The starting design is an 84-residue minibinder that lays three helices against a bacterial holo-[acyl-carrier-protein] synthase.

The target sequence is: MSNPTDDLGRPVPGIGIDVVDLDSFTESCSREGFIEKVFCKSEIAYCQAKKDPFPSFAGRFAVKEAFYKALGDPDLKAVPWRGIETISEHGQLRVQLSEKLQKKMKGRKIYLSLTHSNYVAAAVVLLLTE

The starting binder sequence is: METKTVKLTKKHLELIRRLAKGRNSLTPEEARELVSDILEQAKGDPELAAQFLAGGAAPLFMGQDAIAQSSSGKKPRIRVEVVN

The two are predicted to dock like this:
Amino acid sequence: MSNPTDDLGRPVPGIGIDVVDLDSFTESCSREGFIEKVFCKSEIAYCQAKKDPFPSFAGRFAVKEAFYKALGDPDLKAVPWRGIETISEHGQLRVQLSEKLQKKMKGRKIYLSLTHSNYVAAAVVLLLTE
Amino acid sequence: METKTVKLTKKHLELIRRLAKGRNSLTPEEARELVSDILEQAKGDPELAAQFLAGGAAPLFMGQDAIAQSSSGKKPRIRVEVVN
């Protein structure tokens, strides 16, 4: 499977944007098994250490959705939730990918931005060759 | 804290909204154009480009200036200027 290109063989940048409504997301978190389906144990531990964990969960959910959109791989039929691990270090957020997903990156790098308010979390993911 | 300004056309905002609302809504040409335009304003800095795009989604954040979290740790305030 080659890197995404248009009909002229030119590279197509990966771009994904996702906006998550916090109230709706928090309700989803009450469904049995939802959090464990979406998040790795490390992510759960980090978010649950917060006074209010749901904004942190929502932001990471938005990052995973944005990454999936940016990758745009037709062989991926659903978001590979736990293959996209969000890691917070020194006030920064980054993504660590499973080996399978890393191969699909085809040498591209991940650039992301995550912002939030009291009402929404929004994530942008860019997949670019340097 | 530093404020950085991005200029977005109505088309840029439309594309950003489509991405935010759908899973796969841009053609390859639309994606290339959007990313190229924003990356140029970011002077080739992809982290700043991602921050600019997050600020372009600001209508979904009820109109406030966005403070973006990035992999570099920089947190500029992004001001969006809508242009024709």

In helix 1, the binder's Ile16 and Leu19 rest on target Ile17. Helix 2 meets a target loop, where binder Arg32 forms a salt bridge with Asp6. Helix 3 crosses the target's strands, setting binder Leu53 against Ile15, Val124 and Leu126. All structures here are computed, and every outcome comes from comparing predicted interfaces rather than from measurement. Each mutant alters the binder and is judged against the incumbent, the best design so far.

What follows from changing alanine 20 to asparagine, methionine 62 to phenylalanine and lysine 75 to alanine? Ala20, in helix 1, grazes target residues 17 to 19 and Lys69; the other two lack steady contacts. The modelled interface is about as good as before. Asn20 hydrogen-bonds to the backbone of target Val19, and Phe62 packs on target Val19 and Val120. Binder Leu53 loses target Ile15, perhaps offsetting those gains.

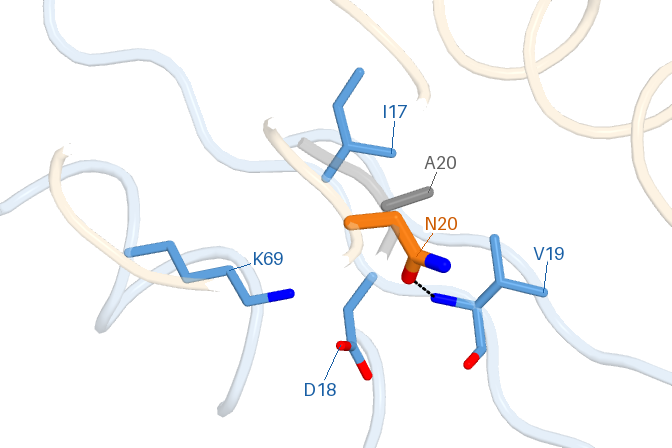
Alanine 20 to asparagine near target Ile17, Asp18, Val19 and Lys69, with the old side chain gray, the new one orange and target residues blue. Throughout, dashed lines are the polar contacts of just the one model drawn; the text follows the consensus of the predictions, so the two can differ.

How does helix 2 respond to leucine 34 to asparagine with valine 35 to isoleucine? Leu34 brushes target Ile15, while Val35 sits on target Pro13 and Ile15. Predicted affinity falls sharply. Ile35 reaches further, to target Gly14 and Leu128, but Asn34 holds nothing steadily, and binder Arg32 loses its bonds to target Asp6 and Pro11. Extra bulk or lost hydrophobicity may shift the helix.

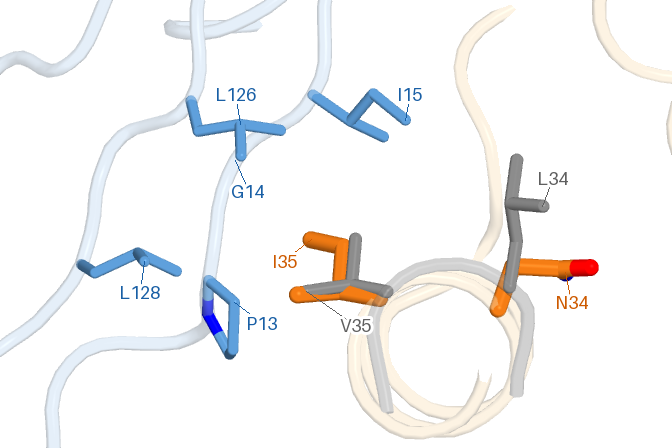
Valine 35 to isoleucine and leucine 34 to asparagine, by target Pro13, Ile15 and Leu128.

What if valine 35 to isoleucine comes instead with alanine 31 to serine and alanine 49 to asparagine? Ala31 lies lightly against target Val12, Pro13 and Ile15, and Ala49, in helix 3, against target Leu126. The modelled interface deteriorates badly, and the binder has no reliable placement. Polar groups may suit these greasy surroundings poorly, though Ile35, common to both setbacks, is also suspect.

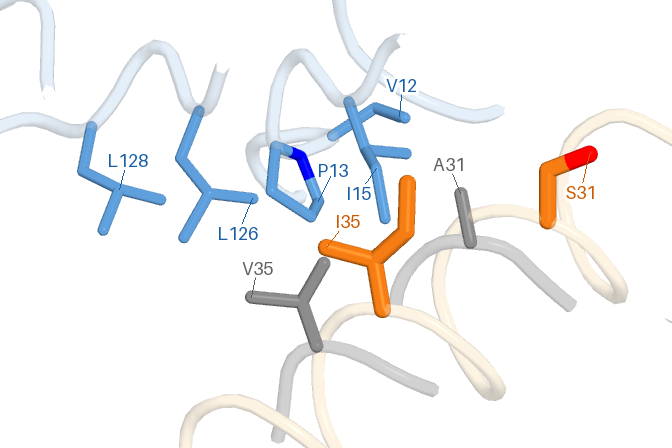
Valine 35 to isoleucine and alanine 31 to serine, overlaid on the incumbent's pose near target Val12, Pro13 and Ile15.

What do phenylalanine 61 to leucine and glutamine 64 to lysine do? Phe61, in helix 3, covers target Thr115, Val120 and Ala122, while Gln64, in a loop, has no steady partner. Predicted binding hardly moves. Leu61 keeps only target Val120 and Lys64 stays free, suggesting that the ring is dispensable here.

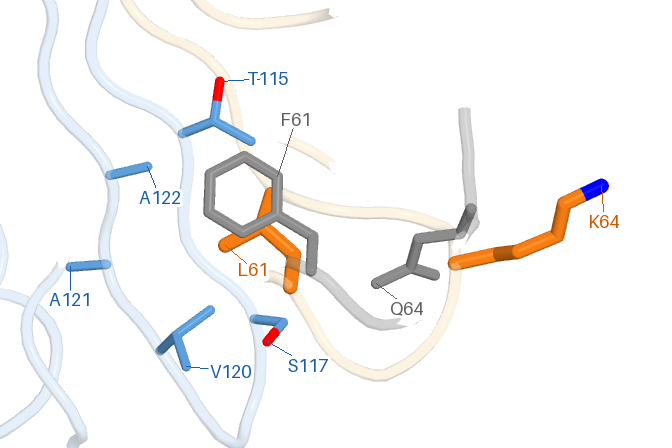
Phenylalanine 61 to leucine and glutamine 64 to lysine, near target Thr115, Val120 and Ala122.

How does a mutant combining leucine 19 to alanine, serine 71 to alanine and proline 76 to leucine fare? Leu19 packs on target Ile15 and Ile17, and its backbone bonds to target Lys69. Neither Ser71, in a loop, nor Pro76, in strand 3, engages the target steadily. The modelled interface improves, making this the incumbent. Ala19 keeps only target Ile17 and Leu76 remains unengaged, but Ala71 forms backbone hydrogen bonds with target Leu93 and Leu112. Binder Met62 also settles on target Thr115 and His116. Closer seating along the target's strands may explain the gain, which cannot be assigned to one change.

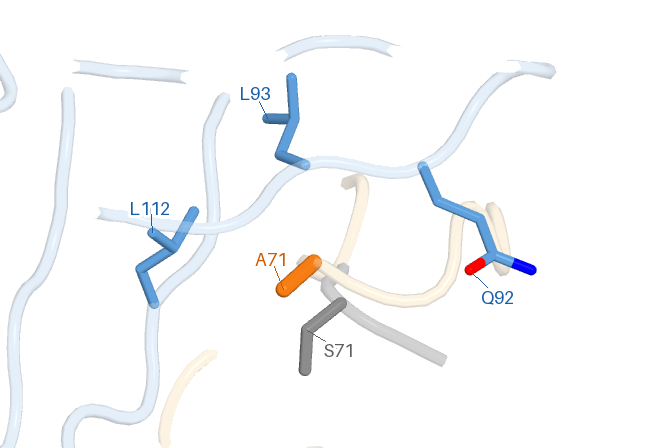
Serine 71 to alanine beside target Gln92, Leu93 and Leu112.

What happens in helix 3 with glutamate 47 to arginine, leucine 53 to alanine and phenylalanine 61 to proline? Glu47 skims target Tyr111, Leu53 lies on target Ile15, Val124 and Leu126, and Phe61 now meets target Val19. Predicted binding is much weaker, with no dependable arrangement of the chains. Ala53 probably leaves a hydrophobic gap, and proline could also distort the helix.

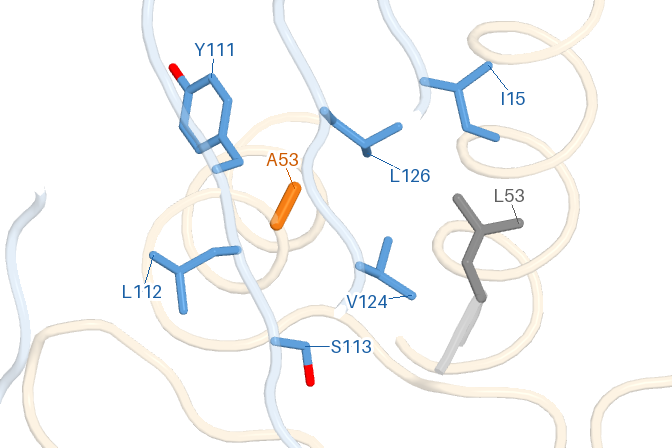
Leucine 53 to alanine, overlaid on the incumbent's pose by target Ile15, Val124 and Leu126.

And if leucine 53 to alanine is paired with alanine 71 to phenylalanine? Leu53 has the same hydrophobic partners, and Ala71 lies along target Leu93 and Leu112. Predicted affinity drops steeply, and the binder's position is again uncertain. The shared change points to Leu53 as an anchor, although a ring at 71 could itself obstruct the backbone pairing.

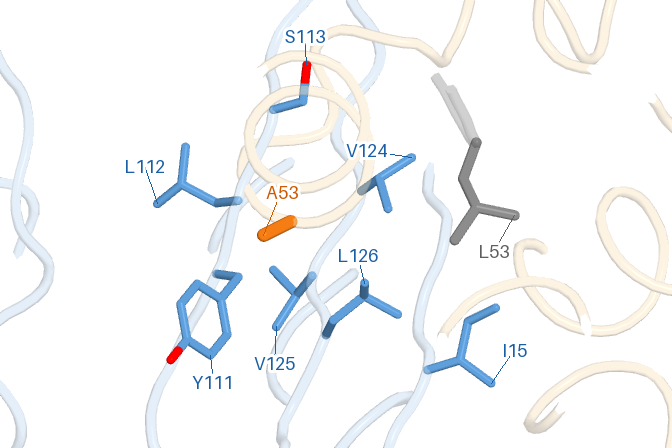
Leucine 53 to alanine, superimposed on the incumbent's pose among target Ile15, Tyr111, Val124 and Leu126.

What comes of alanine 57 to valine with glutamine 69 to valine? Ala57, in helix 3, just reaches target Ile17; Gln69, in strand 2, bonds through its backbone to target Ser113 and Leu114. Predicted binding is stronger, and this mutant becomes the incumbent. Val57 packs properly on target Ile17, Val69 preserves the backbone bonds, and binder Gln64 gains a bond to the backbone of target His116. Better hydrophobic filling or valine's preference for strands could be responsible.

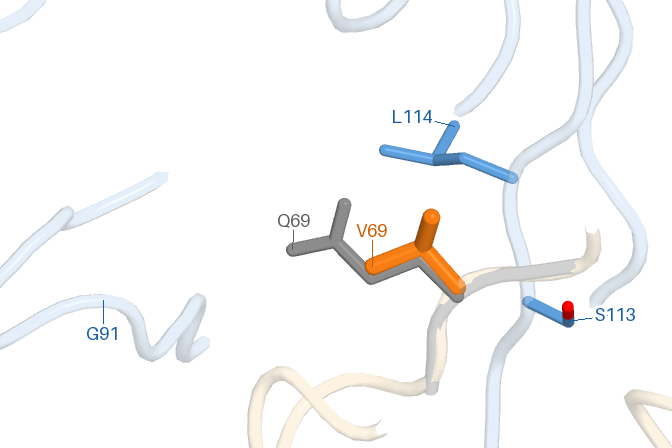
Glutamine 69 to valine alongside target Gly91, Ser113 and Leu114.

Do proline 46 to lysine and glutamine 51 to methionine make a difference? Both lie in helix 3, Pro46 against target Tyr111 and Gln51 just within reach of target Ser113. Predicted affinity stays roughly level. Lys46 extends to target Leu128 and Glu130, while Met51 remains marginal. Contacts at this edge appear to add little.

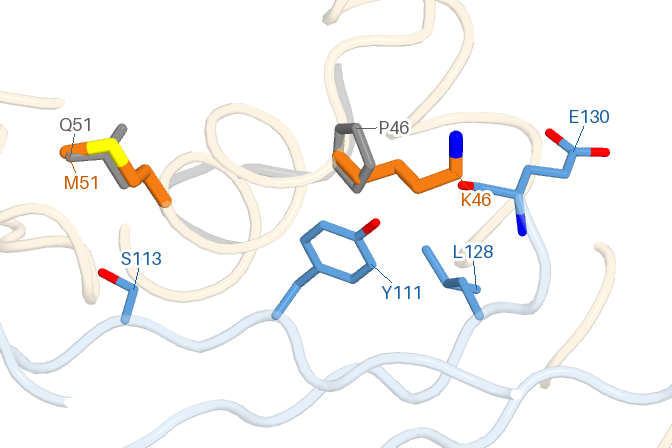
Proline 46 to lysine and glutamine 51 to methionine, near target Tyr111, Ser113, Leu128 and Glu130.

What is the effect of alanine 19 to glutamate with leucine 34 to isoleucine? Ala19 touches target Ile17, and Leu34 now packs on target Ile15. The modelled interface holds about steady. Glu19 adds target Gly16 and a backbone bond to target Lys69, while Ile34 draws back. Binder Arg23 trades its bond to target Tyr68 for a salt bridge with target Glu65, and Val57 leaves target Ile17. Gains and losses seem to cancel.

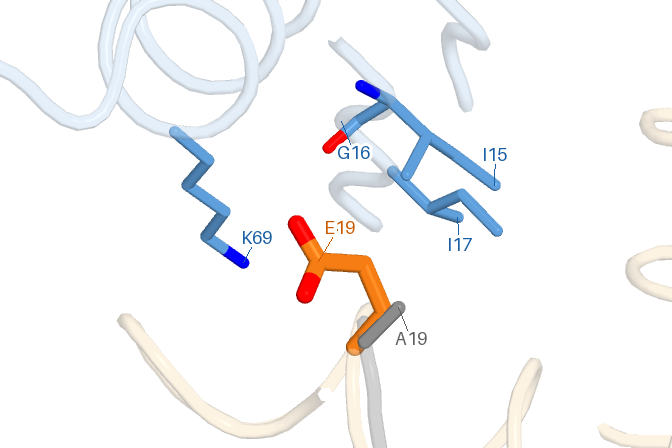
Alanine 19 to glutamate by target Ile15, Gly16, Ile17 and Lys69.

Where do alanine 54 to valine and alanine 71 to serine lead? Ala54, in helix 3, rests on target Thr115; Ala71 pairs with target Leu93 and touches target Leu112. Predicted binding is much the same. Val54 spreads across target residues 113 to 115 and 122 to 124, though several contacts elsewhere lapse. Ser71 maintains the backbone pairing, so that interaction evidently does not require alanine.

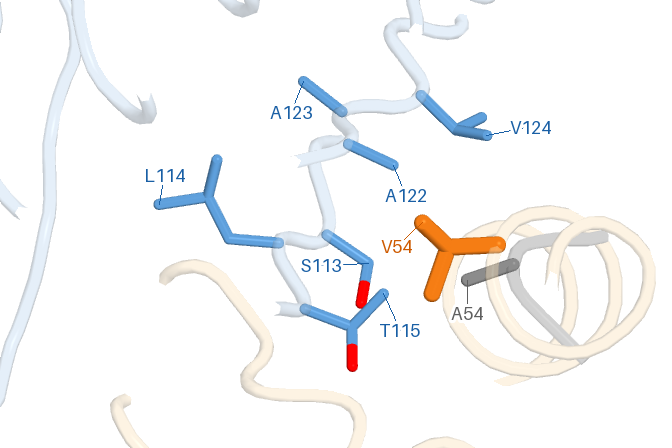
Alanine 54 to valine over target Ser113, Thr115, Ala122 and Val124.

How do valine 35 to methionine and alanine 50 to tyrosine play out? Val35 contacts target Pro13 and Ile15, and Ala50, in helix 3, contacts target Leu112. The modelled interface deteriorates markedly. Met35 adds target Leu126, and Tyr50 covers target Tyr111 through Ser113 as well as Leu126. However, binder Glu29 loses its salt bridge to target Arg10, and Leu34 leaves target Ile15. The larger side chains may wedge the helices out of place.

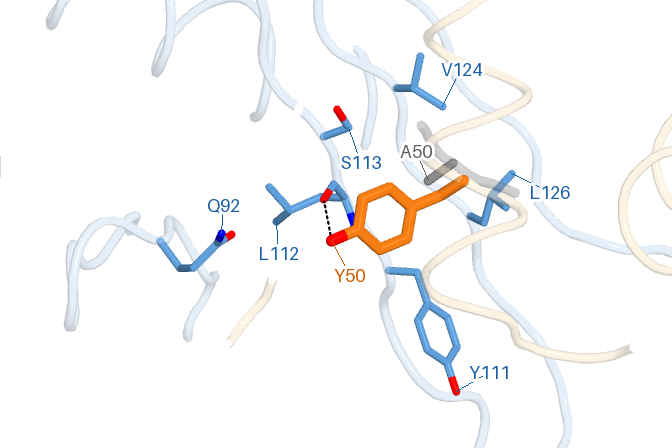
Alanine 50 to tyrosine near target Tyr111, Leu112, Ser113 and Leu126.

What about restoring two starting residues, with valine 69 to glutamine and alanine 71 to serine? Val69 bonds to target Ser113 and Leu114, and Ala71 to target Leu93, all through the binder's backbone. Predicted affinity is essentially unchanged. Those bonds survive, as expected of interactions that need no particular side chain. This hints that Val57 mattered more than Val69 in their joint gain.

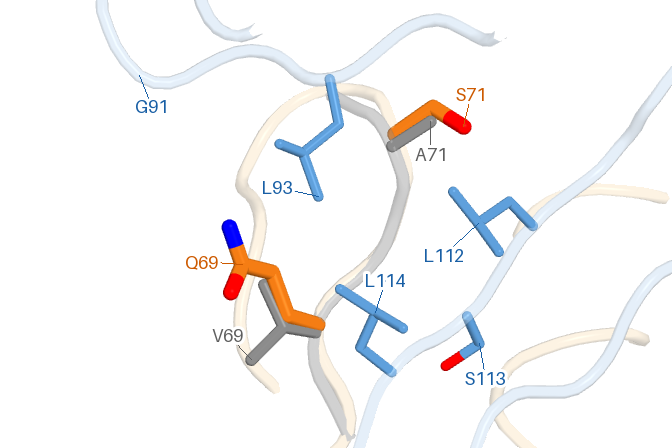
Valine 69 to glutamine and alanine 71 to serine, along target Leu93, Leu112, Ser113 and Leu114.

What results from glutamate 29 to tryptophan, valine 35 to leucine and alanine 50 to tyrosine? Glu29, in helix 2, pairs with target Arg10 but also sits near the like-charged target Asp6. Val35 lies on target Pro13 and Ile15, and Ala50 on target Leu112. Predicted binding is far weaker. Trp29 finds no steady partner, Leu35 swaps target Ile15 for Leu126, and binder Arg32 loses its bond to target Pro11. Tyr50 again shares target Leu126 with an enlarged residue 35, so crowding is plausible.

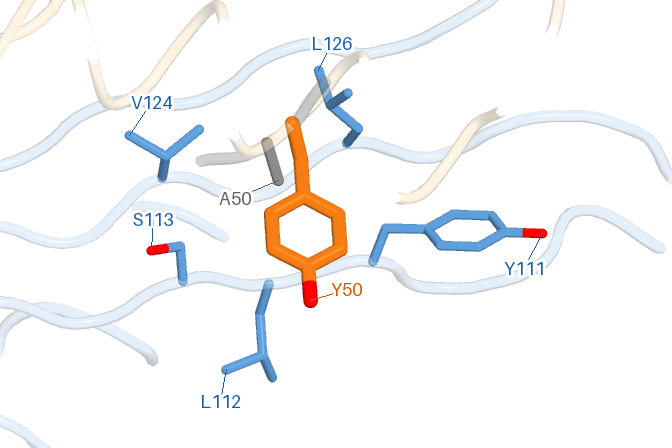
Alanine 50 to tyrosine against target Tyr111, Leu112, Val124 and Leu126.

How does helix 3 take proline 46 to asparagine, alanine 54 to lysine and phenylalanine 61 to tryptophan? The old residues touch target Tyr111, Thr115 and Val19, respectively. Predicted affinity falls a long way, leaving no trustworthy complex to inspect. Burying a charge at 54, where valine fits, is a possible cause, but the other changes cannot be excluded.

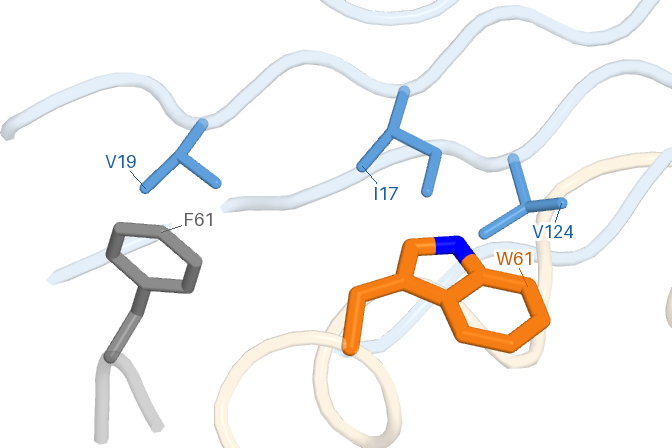
Phenylalanine 61 to tryptophan, overlaid on the incumbent's pose near target Ile17, Val19 and Val124.

What do lysine 21 to leucine and glutamate 29 to tyrosine bring? Lys21, in helix 1, grazes target Lys69, and Glu29 has its salt bridge to target Arg10. The modelled interface shows no real shift. Neither replacement makes a lasting contact. The bridge seems expendable, perhaps because removing Glu29 also relieves repulsion from target Asp6.

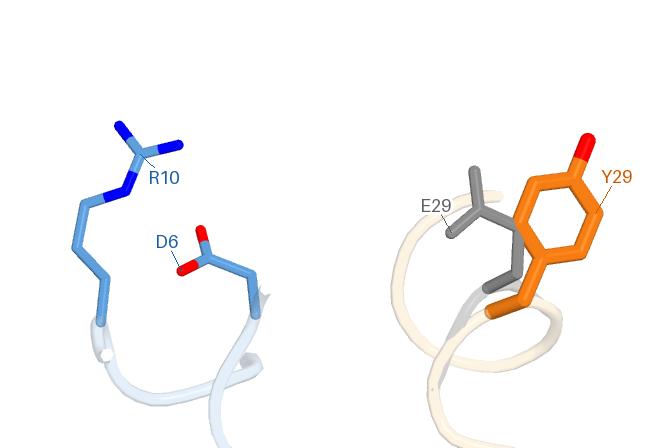
Glutamate 29 to tyrosine near target Asp6 and Arg10.

What becomes of a mutant with isoleucine 16 to lysine, asparagine 24 to histidine and alanine 54 to glutamate? Ile16 packs on target Ile17, the loop residue Asn24 brushes target Gly72, and Ala54 meets target Thr115. The modelled interface deteriorates severely, and no convincing placement emerges. Two nonpolar contacts have been given charges, which are costly to shield from water; either could be the cause.

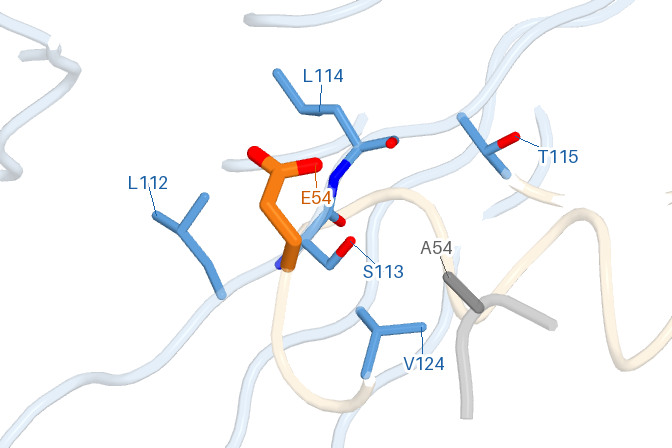
Alanine 54 to glutamate, overlaid on the incumbent's pose by target Ser113, Thr115 and Val124.

How do alanine 66 to asparagine, isoleucine 67 to valine and alanine 71 to serine compare? In strand 2, Ala66 skims target Thr115 and the backbone of Ile67 bonds to it; Ala71 pairs with target Leu93. Predicted binding stays comparable. Val67 and Ser71 retain the backbone bonds. Asn66 bonds to target Thr115 and the His116 backbone, but binder Gln64 loses its own bond to that backbone, so one polar contact may simply replace another.

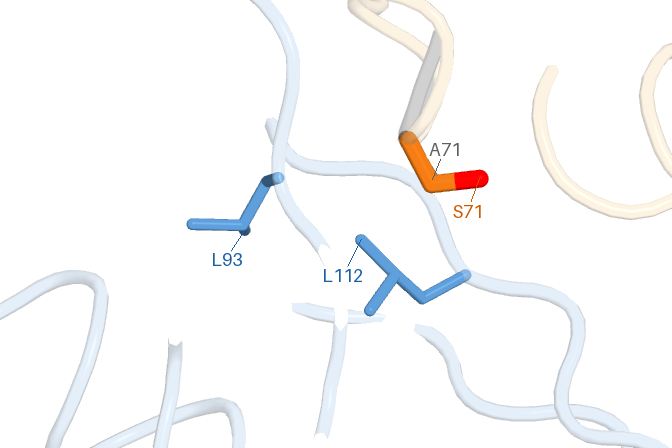
Alanine 71 to serine beside target Leu93 and Leu112.

What happens with alanine 19 to leucine, alanine 54 to isoleucine and glutamine 64 to glutamate? Ala19 touches target Ile17, Ala54 touches target Thr115, and Gln64 bonds to target His116 while resting on target Ser117. Predicted affinity neither rises nor falls appreciably. Leu19 regains target Ile15 and Ile54 covers the same patch as valine did, but Glu64 loses the hydrogen bond and binder Val57 leaves target Ile17. The added bulk appears to redistribute the packing.

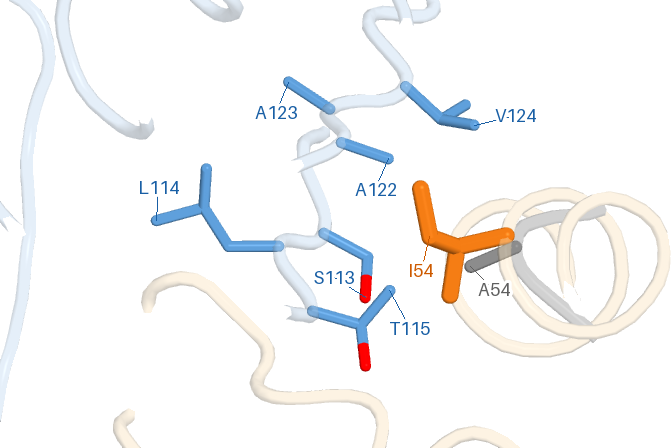
Alanine 54 to isoleucine over target Ser113, Thr115, Ala122 and Val124.

The best design overall is the mutant that introduced Val57 and Val69, which also carries Ala19, Ala71 and Leu76. Its interface is confidently modelled, and its predicted binding is far stronger than that of the starting design.

Its sequence is: METKTVKLTKKHLELIRRAAKGRNSLTPEEARELVSDILEQAKGDPELAAQFLAGGVAPLFMGQDAIAVSASGKKLRIRVEVVN

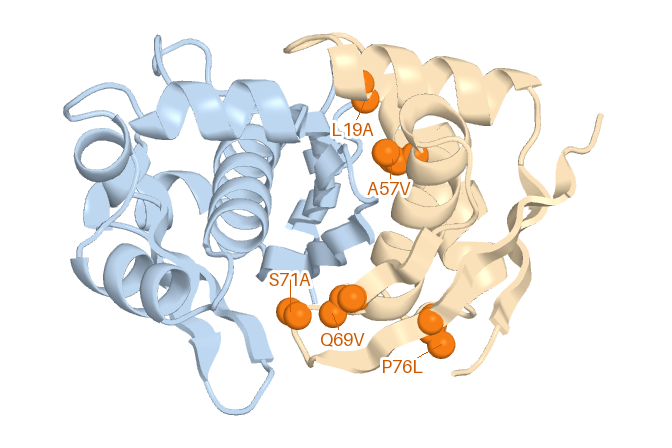
The final complex, with the target pale blue, the binder pale orange and side chains that differ from the start as orange spheres.

For this target, the predictions favor a snug hydrophobic face: binder Leu53 on target Ile15, Val124 and Leu126, with binder Ile16 and Val57 near target Ile17. They also favor backbone hydrogen bonds from binder positions 67, 69 and 71 to target Thr115, Ser113, Leu114 and Leu93. Side chains there have some latitude, with alanine and serine both serving at 71. Binder Arg32 is worth keeping against the target's Asp6 loop, while positions 19, 29 and 64 are forgiving.

The predictions further favor valine at binder position 35, alanine at 50, and alanine, valine or isoleucine at 54. They argue against shrinking Leu53, enlarging 35 and 50, placing a ring at 71, or putting charges at 16 and 54, although each warning comes from mutants with several changes. Throughout, additional contacts alone are a poor guide to a better modelled interface.